User: How can a binder grip a site where acidic and basic side chains sit among alanine, proline and methionine? My target is a NIPSNAP domain-containing protein from Flavobacteriaceae, and the binder is a nanobody.

Target: MKIFVSILTCFLFTISGLYAQEEMKAEKYENPQWYWIVKIDFAPGKMNRAKEIIEDYFMKASEDAATPMPKMALDMTSGEYDMLVVWHMKDGIEGMNWKTSPDDVKWFQSMTKIAGSPEKAQEILNEYESYIIGSEADLGRMAW

Starting nanobody: EVQLVESGGGLVQAGGSLRLSCVASGIDIEFYRLAWYRQPPGNERDWVATIRDDDTDYADSVKGRFTVSRDNAKNTLYLQMNSLEPEDTATYYCWDFDFDIWGQGTLVTVSS

Computed backbone of the complex, before any changes:
């Protein structure tokens, strides 16, 4: 014996009170400020050399090229990672569409000048990258 | 909206001094890294000086003659230029590392 019961019970109570209620409307944030939060773990005994490369090359290249620097860089005194770096994303999420951004191009040109050749600039980048044994990146939006 | 407005440029004789100002709005300069750049006539922009936290750095060509500083209460970045040379003739710009925002610039002309 098969019994299929489909009961659609609709009690529509339309309250036409003295006050109209506004419907929910889609809204975007007016001027969202997005950040990359990057946590980096360096090979044992390599953190000081990695920081020398950042200071002597990467930051100098940013000055020469007029390209961004981290808004914040912290030495982590606890947890799994050695360094936390916060980057402001001036173009917001849309900046993530670049494979190689205009800033990356300018920055590498300055690295080439500072290091003395494209090959030496690449060697410095390769050295720095060889010291990274773990990393994690997250997105955040300014809360207030 | 973040805006930077430079002022204080002008004509000065070689050996003279001049102080440039950059008034910021929309950011609190105490918490941001700012820099001075200059563009000589017919040339590309060159880095001059950076201020970040309590640290400053200078291009070799201006070390010992130029001083960057800031007044957080006025939200203003300064460039004190001493012992000016004709080679310092340029339009001077302030720039913000986080937002990639330039001011309109202020012209400094150093005569022989």

Advisor: It has to cover the nonpolar surface while finding partners for polar groups it takes out of water. The target offers helical K60 and E63, a loop from A66 to P70, strand residues K71 and H88, and K90 in another loop. The nanobody's CDR2 meets the helix, while CDR3 reaches across the loops and strands. All structures and mutation effects here come from computer predictions, not measurements.

User: I claim the W95F candidate binds better than the start. Agree or disagree?

Advisor: Agree, it is predicted to bind better. In CDR3, tryptophan touches target A66 and T67, while phenylalanine touches only A66. Binder D100 also loses its salt bridge to target K90, so the contacts don't explain the gain. W95F becomes the running best.

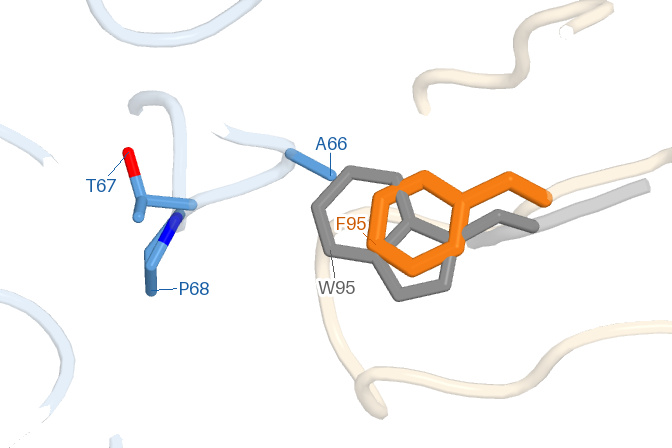
W95F beside target A66, T67 and P68, with the old side chain gray, the new one orange and target residues blue. Dashes in these pictures mark polar contacts in a single prediction; the description keeps to bonds found in a majority of the models.

User: Imagine adding R33H/F99D/D100S. How would affinity compare?

Advisor: Predicted affinity is higher. In CDR1, H33 keeps arginine's contact with target M69 but gives up P70, including a backbone hydrogen bond. In CDR3, D99 still lies against target H88, now hydrogen-bonds to it, and forms a salt bridge with target K71. S100 stays against target K90 and removes a negative charge near target D103.

Binder Y32 and D98 also gain contacts with target K71, and binder F97 makes a backbone hydrogen bond with target M69, though D98 loses its own to H88. Better charge matching may help, but no single mutation can take the credit. All three carry forward.

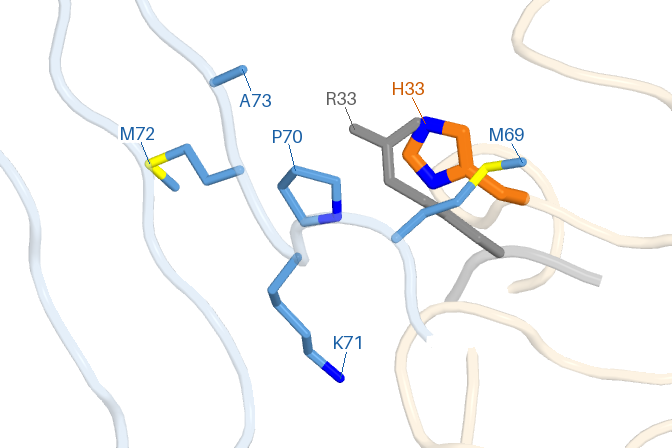
R33H with target M69, P70 and K71.

User: Describe the binding consequence of S100N.

Advisor: Decline, as predicted. Both serine and asparagine rest against target K90, so the contacts leave this unexplained. The larger amide may fit less easily. S100 stays.

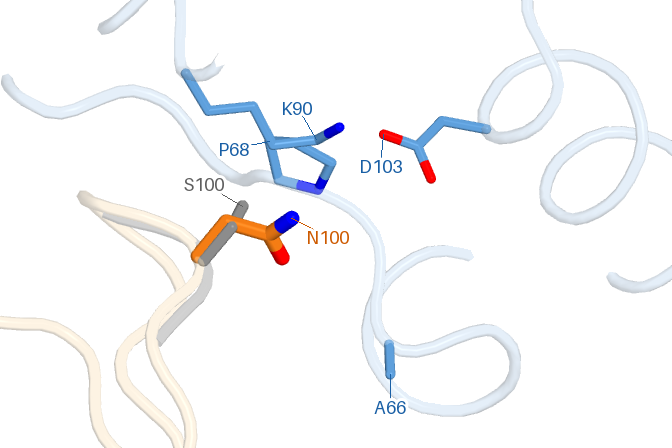
S100N with target P68, K90 and D103.

User: How would you rate H33M?

Advisor: Most likely harmful to modelled binding. Methionine touches target M69 as histidine does, and binder D98 regains its backbone bond to target H88. However, binder F97 loses its backbone bond to M69, binder T50 its packing against target E63, and binder R52 a salt bridge to target E55. The flat ring may support this arrangement better than a flexible chain, and H33 is kept.

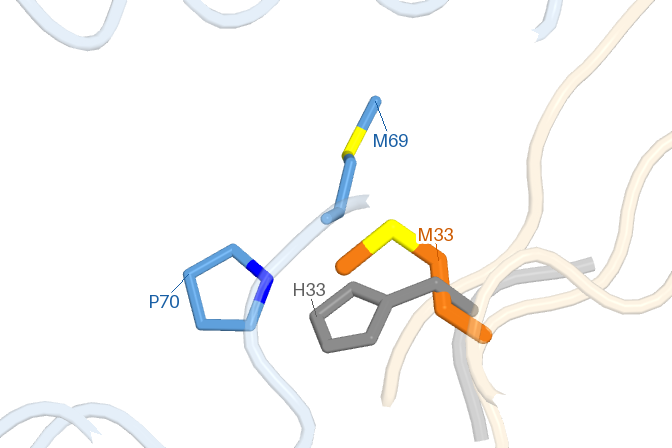
H33M with target M69 and P70.

User: Is binding worse or better with D99N?

Advisor: Neither; it is predicted to be about unchanged. The neutral amide keeps the hydrogen bond to target H88 but loses the packing there and the salt bridge to target K71. Binder H33 and the F97 backbone also let go of target M69. Neighbouring binder D98 picks up a K71 salt bridge and a backbone bond to H88, which may compensate. D99 remains.

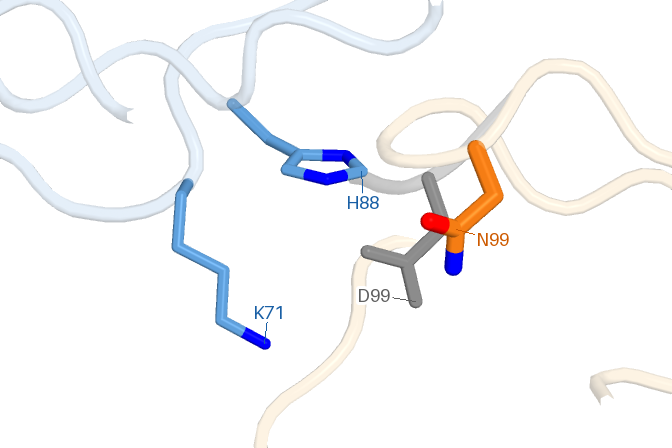
D99N with target K71 and H88.

User: Does F95L strengthen binding?

Advisor: No, computed binding gets weaker. Leucine still meets target A66, so no lost contact accounts for it. Since tryptophan also does worse than phenylalanine, a medium-sized ring may fit this space best. F95 stays.

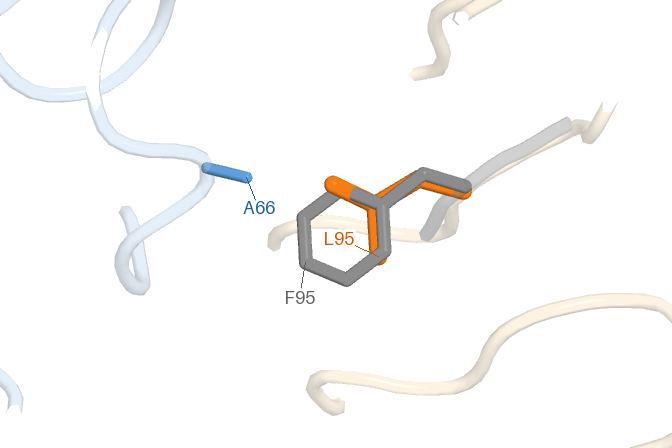
F95L with target A66.

User: I claim F97T beats the running best. Do you agree?

Advisor: I disagree; it is predicted to bind far worse. This CDR3 phenylalanine spans target E63 and M69, whereas threonine reaches only M69 and loses the backbone bond to it. Binder H33 parts from M69 and binder T50 from E63, although binder D98 gains a salt bridge to target K71. A short, branched side chain seems unable to support the middle of the interface, so F97 is kept.

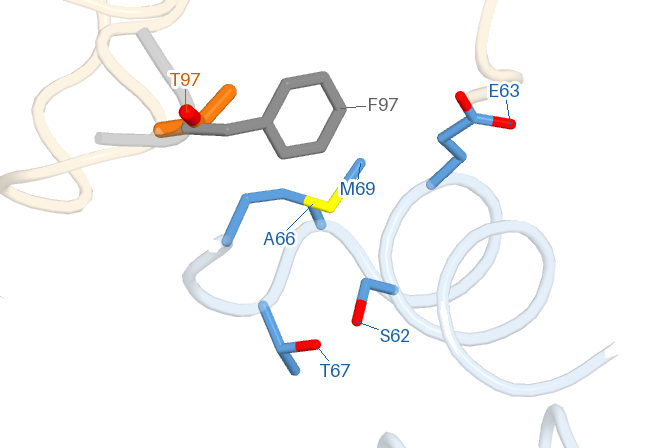
F97T with target E63, A66 and M69.

User: Suppose a candidate differs from the running best only by S100Y. What happens to affinity?

Advisor: It is expected to be much lower. Tyrosine keeps the contact with target K90 and adds P68, and binder D98 gains a backbone bond to target H88. Yet binder H33 and T50 lose their packing on target M69 and E63, and binder R52 loses its salt bridge. The bulky ring may nudge the nanobody out of position. Serine stays.

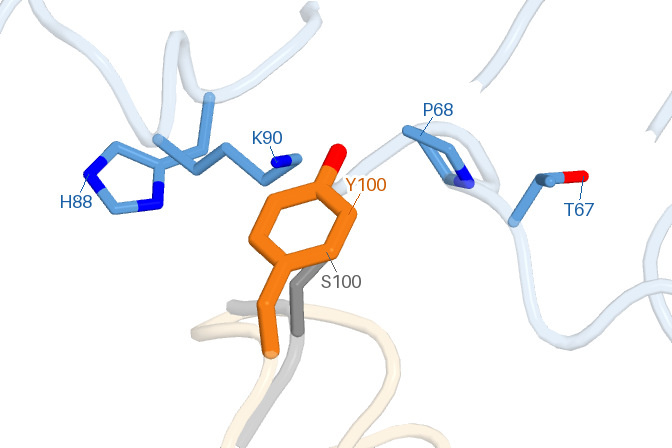
S100Y with target P68, H88 and K90.

User: What effect does F95Y/D98Q/D99Q have?

Advisor: None, roughly, in the prediction. Within CDR3, Y95 and Q98 keep their respective contacts with target A66 and K71, and each adds a hydrogen bond to its partner's backbone. Q99 gives up aspartate's salt bridge and hydrogen bond, and only grazes target Y35 and H88. Gains and losses may cancel, and the running best is unchanged.

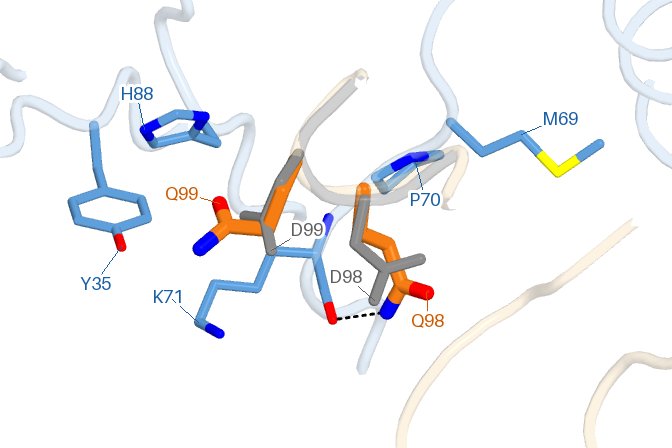
D98Q/D99Q with target Y35, K71 and H88.

User: Rate F31D/F97K/S100R as a modification.

Advisor: Most likely very harmful to predicted binding. Beforehand, F31 in CDR1 has no stable target contact, F97 lies against target E63 and M69, and S100 meets target K90. The candidate cannot be placed reliably on the target, so its contacts are unknown. Losing the ring at 97 and enlarging 100 are plausible causes, but the effects can't be separated. None carries forward.

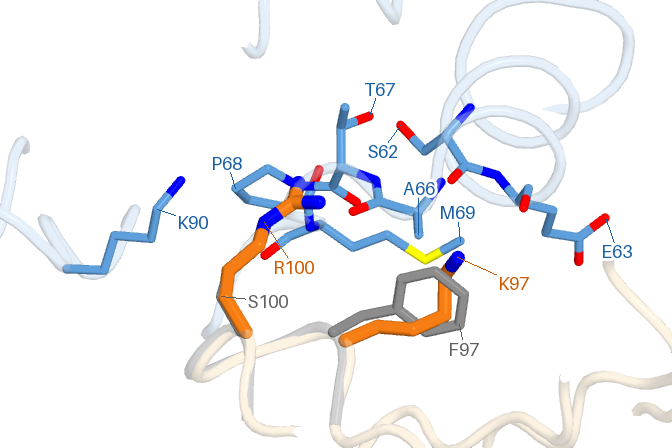
F97K/S100R laid onto the earlier design's pose, with target E63, M69 and K90.

User: Better or worse with T50L?

Advisor: Far worse, by the prediction. Threonine in CDR2 both touches and hydrogen-bonds to target E63. Leucine keeps the contact but has no hydroxyl, probably leaving a partly covered carboxylate short of a partner. Binder H33 and the F97 backbone also lose their hold on target M69, and binder R52 its bridge to target E55. T50 stays.

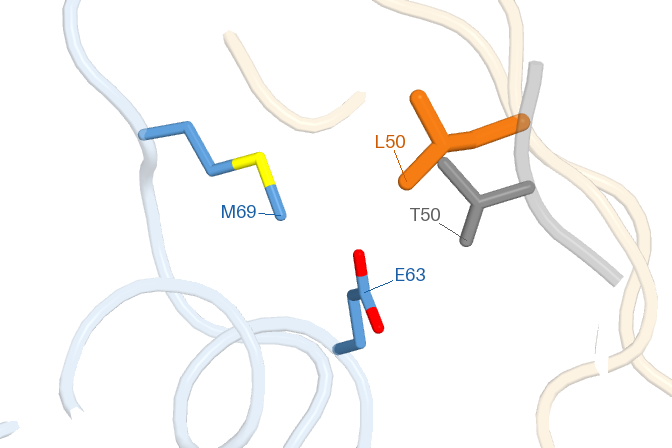
T50L with target E63 and M69.

User: Does S100R strengthen binding?

Advisor: No, modelled binding gets much weaker. Arginine keeps target K90, reaches P68 and forms a salt bridge with target D103. But binder H33 and the F97 backbone disengage from target M69, and the target K71 salt bridge passes from binder D99 to D98, whose backbone also bonds to target H88. As with tyrosine, extra reach seems to disturb contacts elsewhere. S100 is retained.

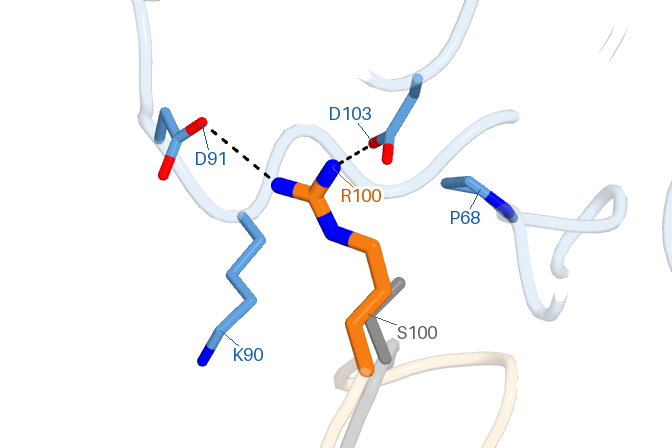
S100R with target P68, K90 and D103.

User: My claim is that R52Y improves on the running best. Agree or disagree?

Advisor: Disagree; predicted binding is about equal. This CDR2 arginine pairs with target E55, while tyrosine finds no lasting partner. That salt bridge apparently contributes little, perhaps because water competes for both charges. R52 remains.

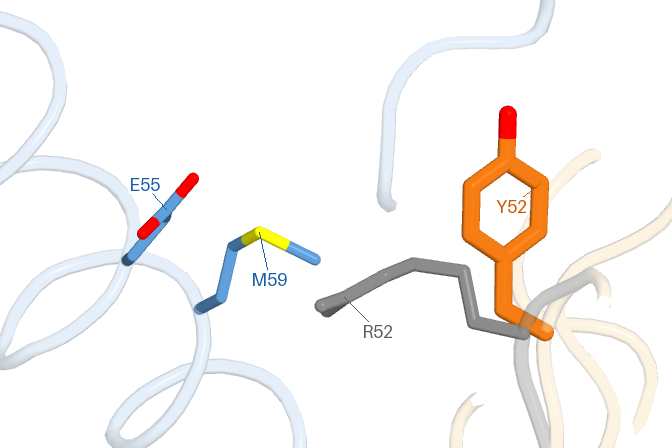
R52Y with target E55 and M59.

User: Picture the running best with only F97H changed. How does affinity compare?

Advisor: Computed affinity is comparable. Histidine keeps the packing and backbone bond with target M69, trades target E63 for A66, and hydrogen-bonds to the backbone of target T67. Binder R52 loses its salt bridge. Set beside the threonine result, this suggests that a flat ring matters here and can be polar. F97 stays.

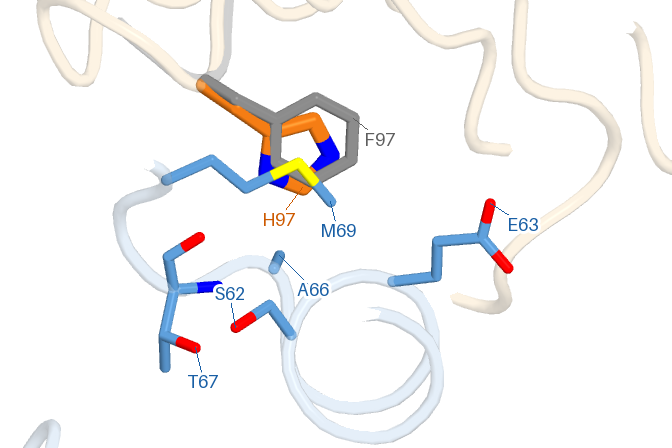
F97H with target E63, A66, T67 and M69.

User: Give me a verdict on D98Q alone.

Advisor: Improvement, as modelled. Glutamine lies against target K71 as aspartate does, and adds a hydrogen bond to its backbone, plausibly because the amide reaches farther and can donate a hydrogen. Binder R52 also gains contact with target M69. This suggests that F95Y/D99Q offsets the benefit in the earlier combination. D98Q carries forward.

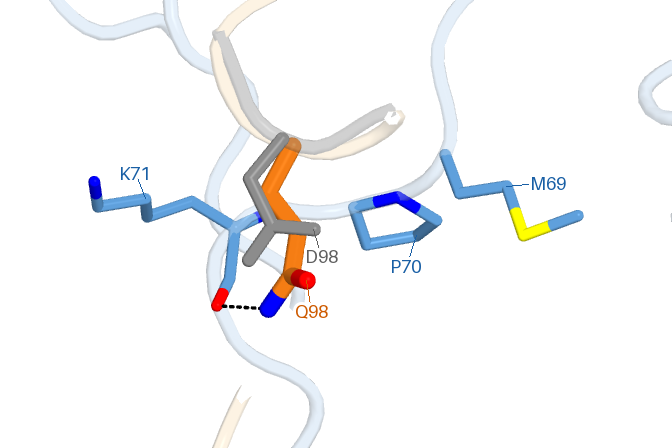
D98Q with target M69, P70 and K71.

User: Which design is best overall?

Advisor: The one carrying R33H/W95F/D98Q/F99D/D100S. It is predicted to bind far better than the start, with a confidently modelled interface.

Final nanobody: EVQLVESGGGLVQAGGSLRLSCVASGIDIEFYHLAWYRQPPGNERDWVATIRDDDTDYADSVKGRFTVSRDNAKNTLYLQMNSLEPEDTATYYCFDFQDSIWGQGTLVTVSS

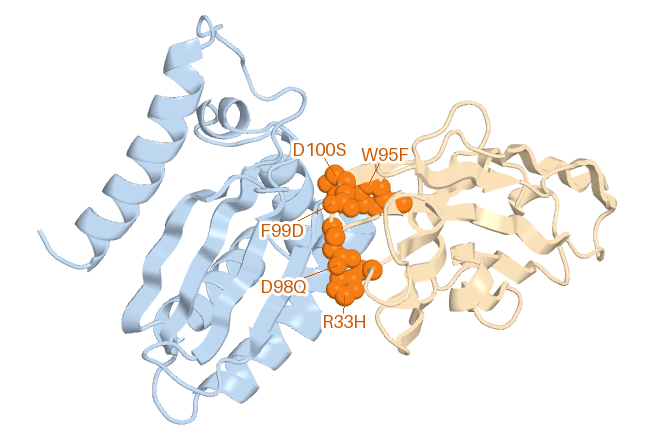
The whole final complex, with the target pale blue, the binder pale orange and side chains that differ from the start as orange spheres.

User: What does this target want from a binder?

Advisor: The predictions favor compact rings over target A66 and M69: histidine at binder position 33, phenylalanine at 95, and phenylalanine or histidine at 97. Around these they favor polar partners, with the binder's T50 hydroxyl on target E63 and its Q98 amide on the target K71 backbone. Aspartate or asparagine at binder 99 serves target H88, while the salt bridge from binder 52 appears dispensable.

They also favor keeping binder 100 small, since asparagine does worse than serine, and tyrosine and arginine far worse despite their added contacts. Elsewhere in the binder, they argue against methionine at 33, leucine at 50 or 95, and threonine at 97.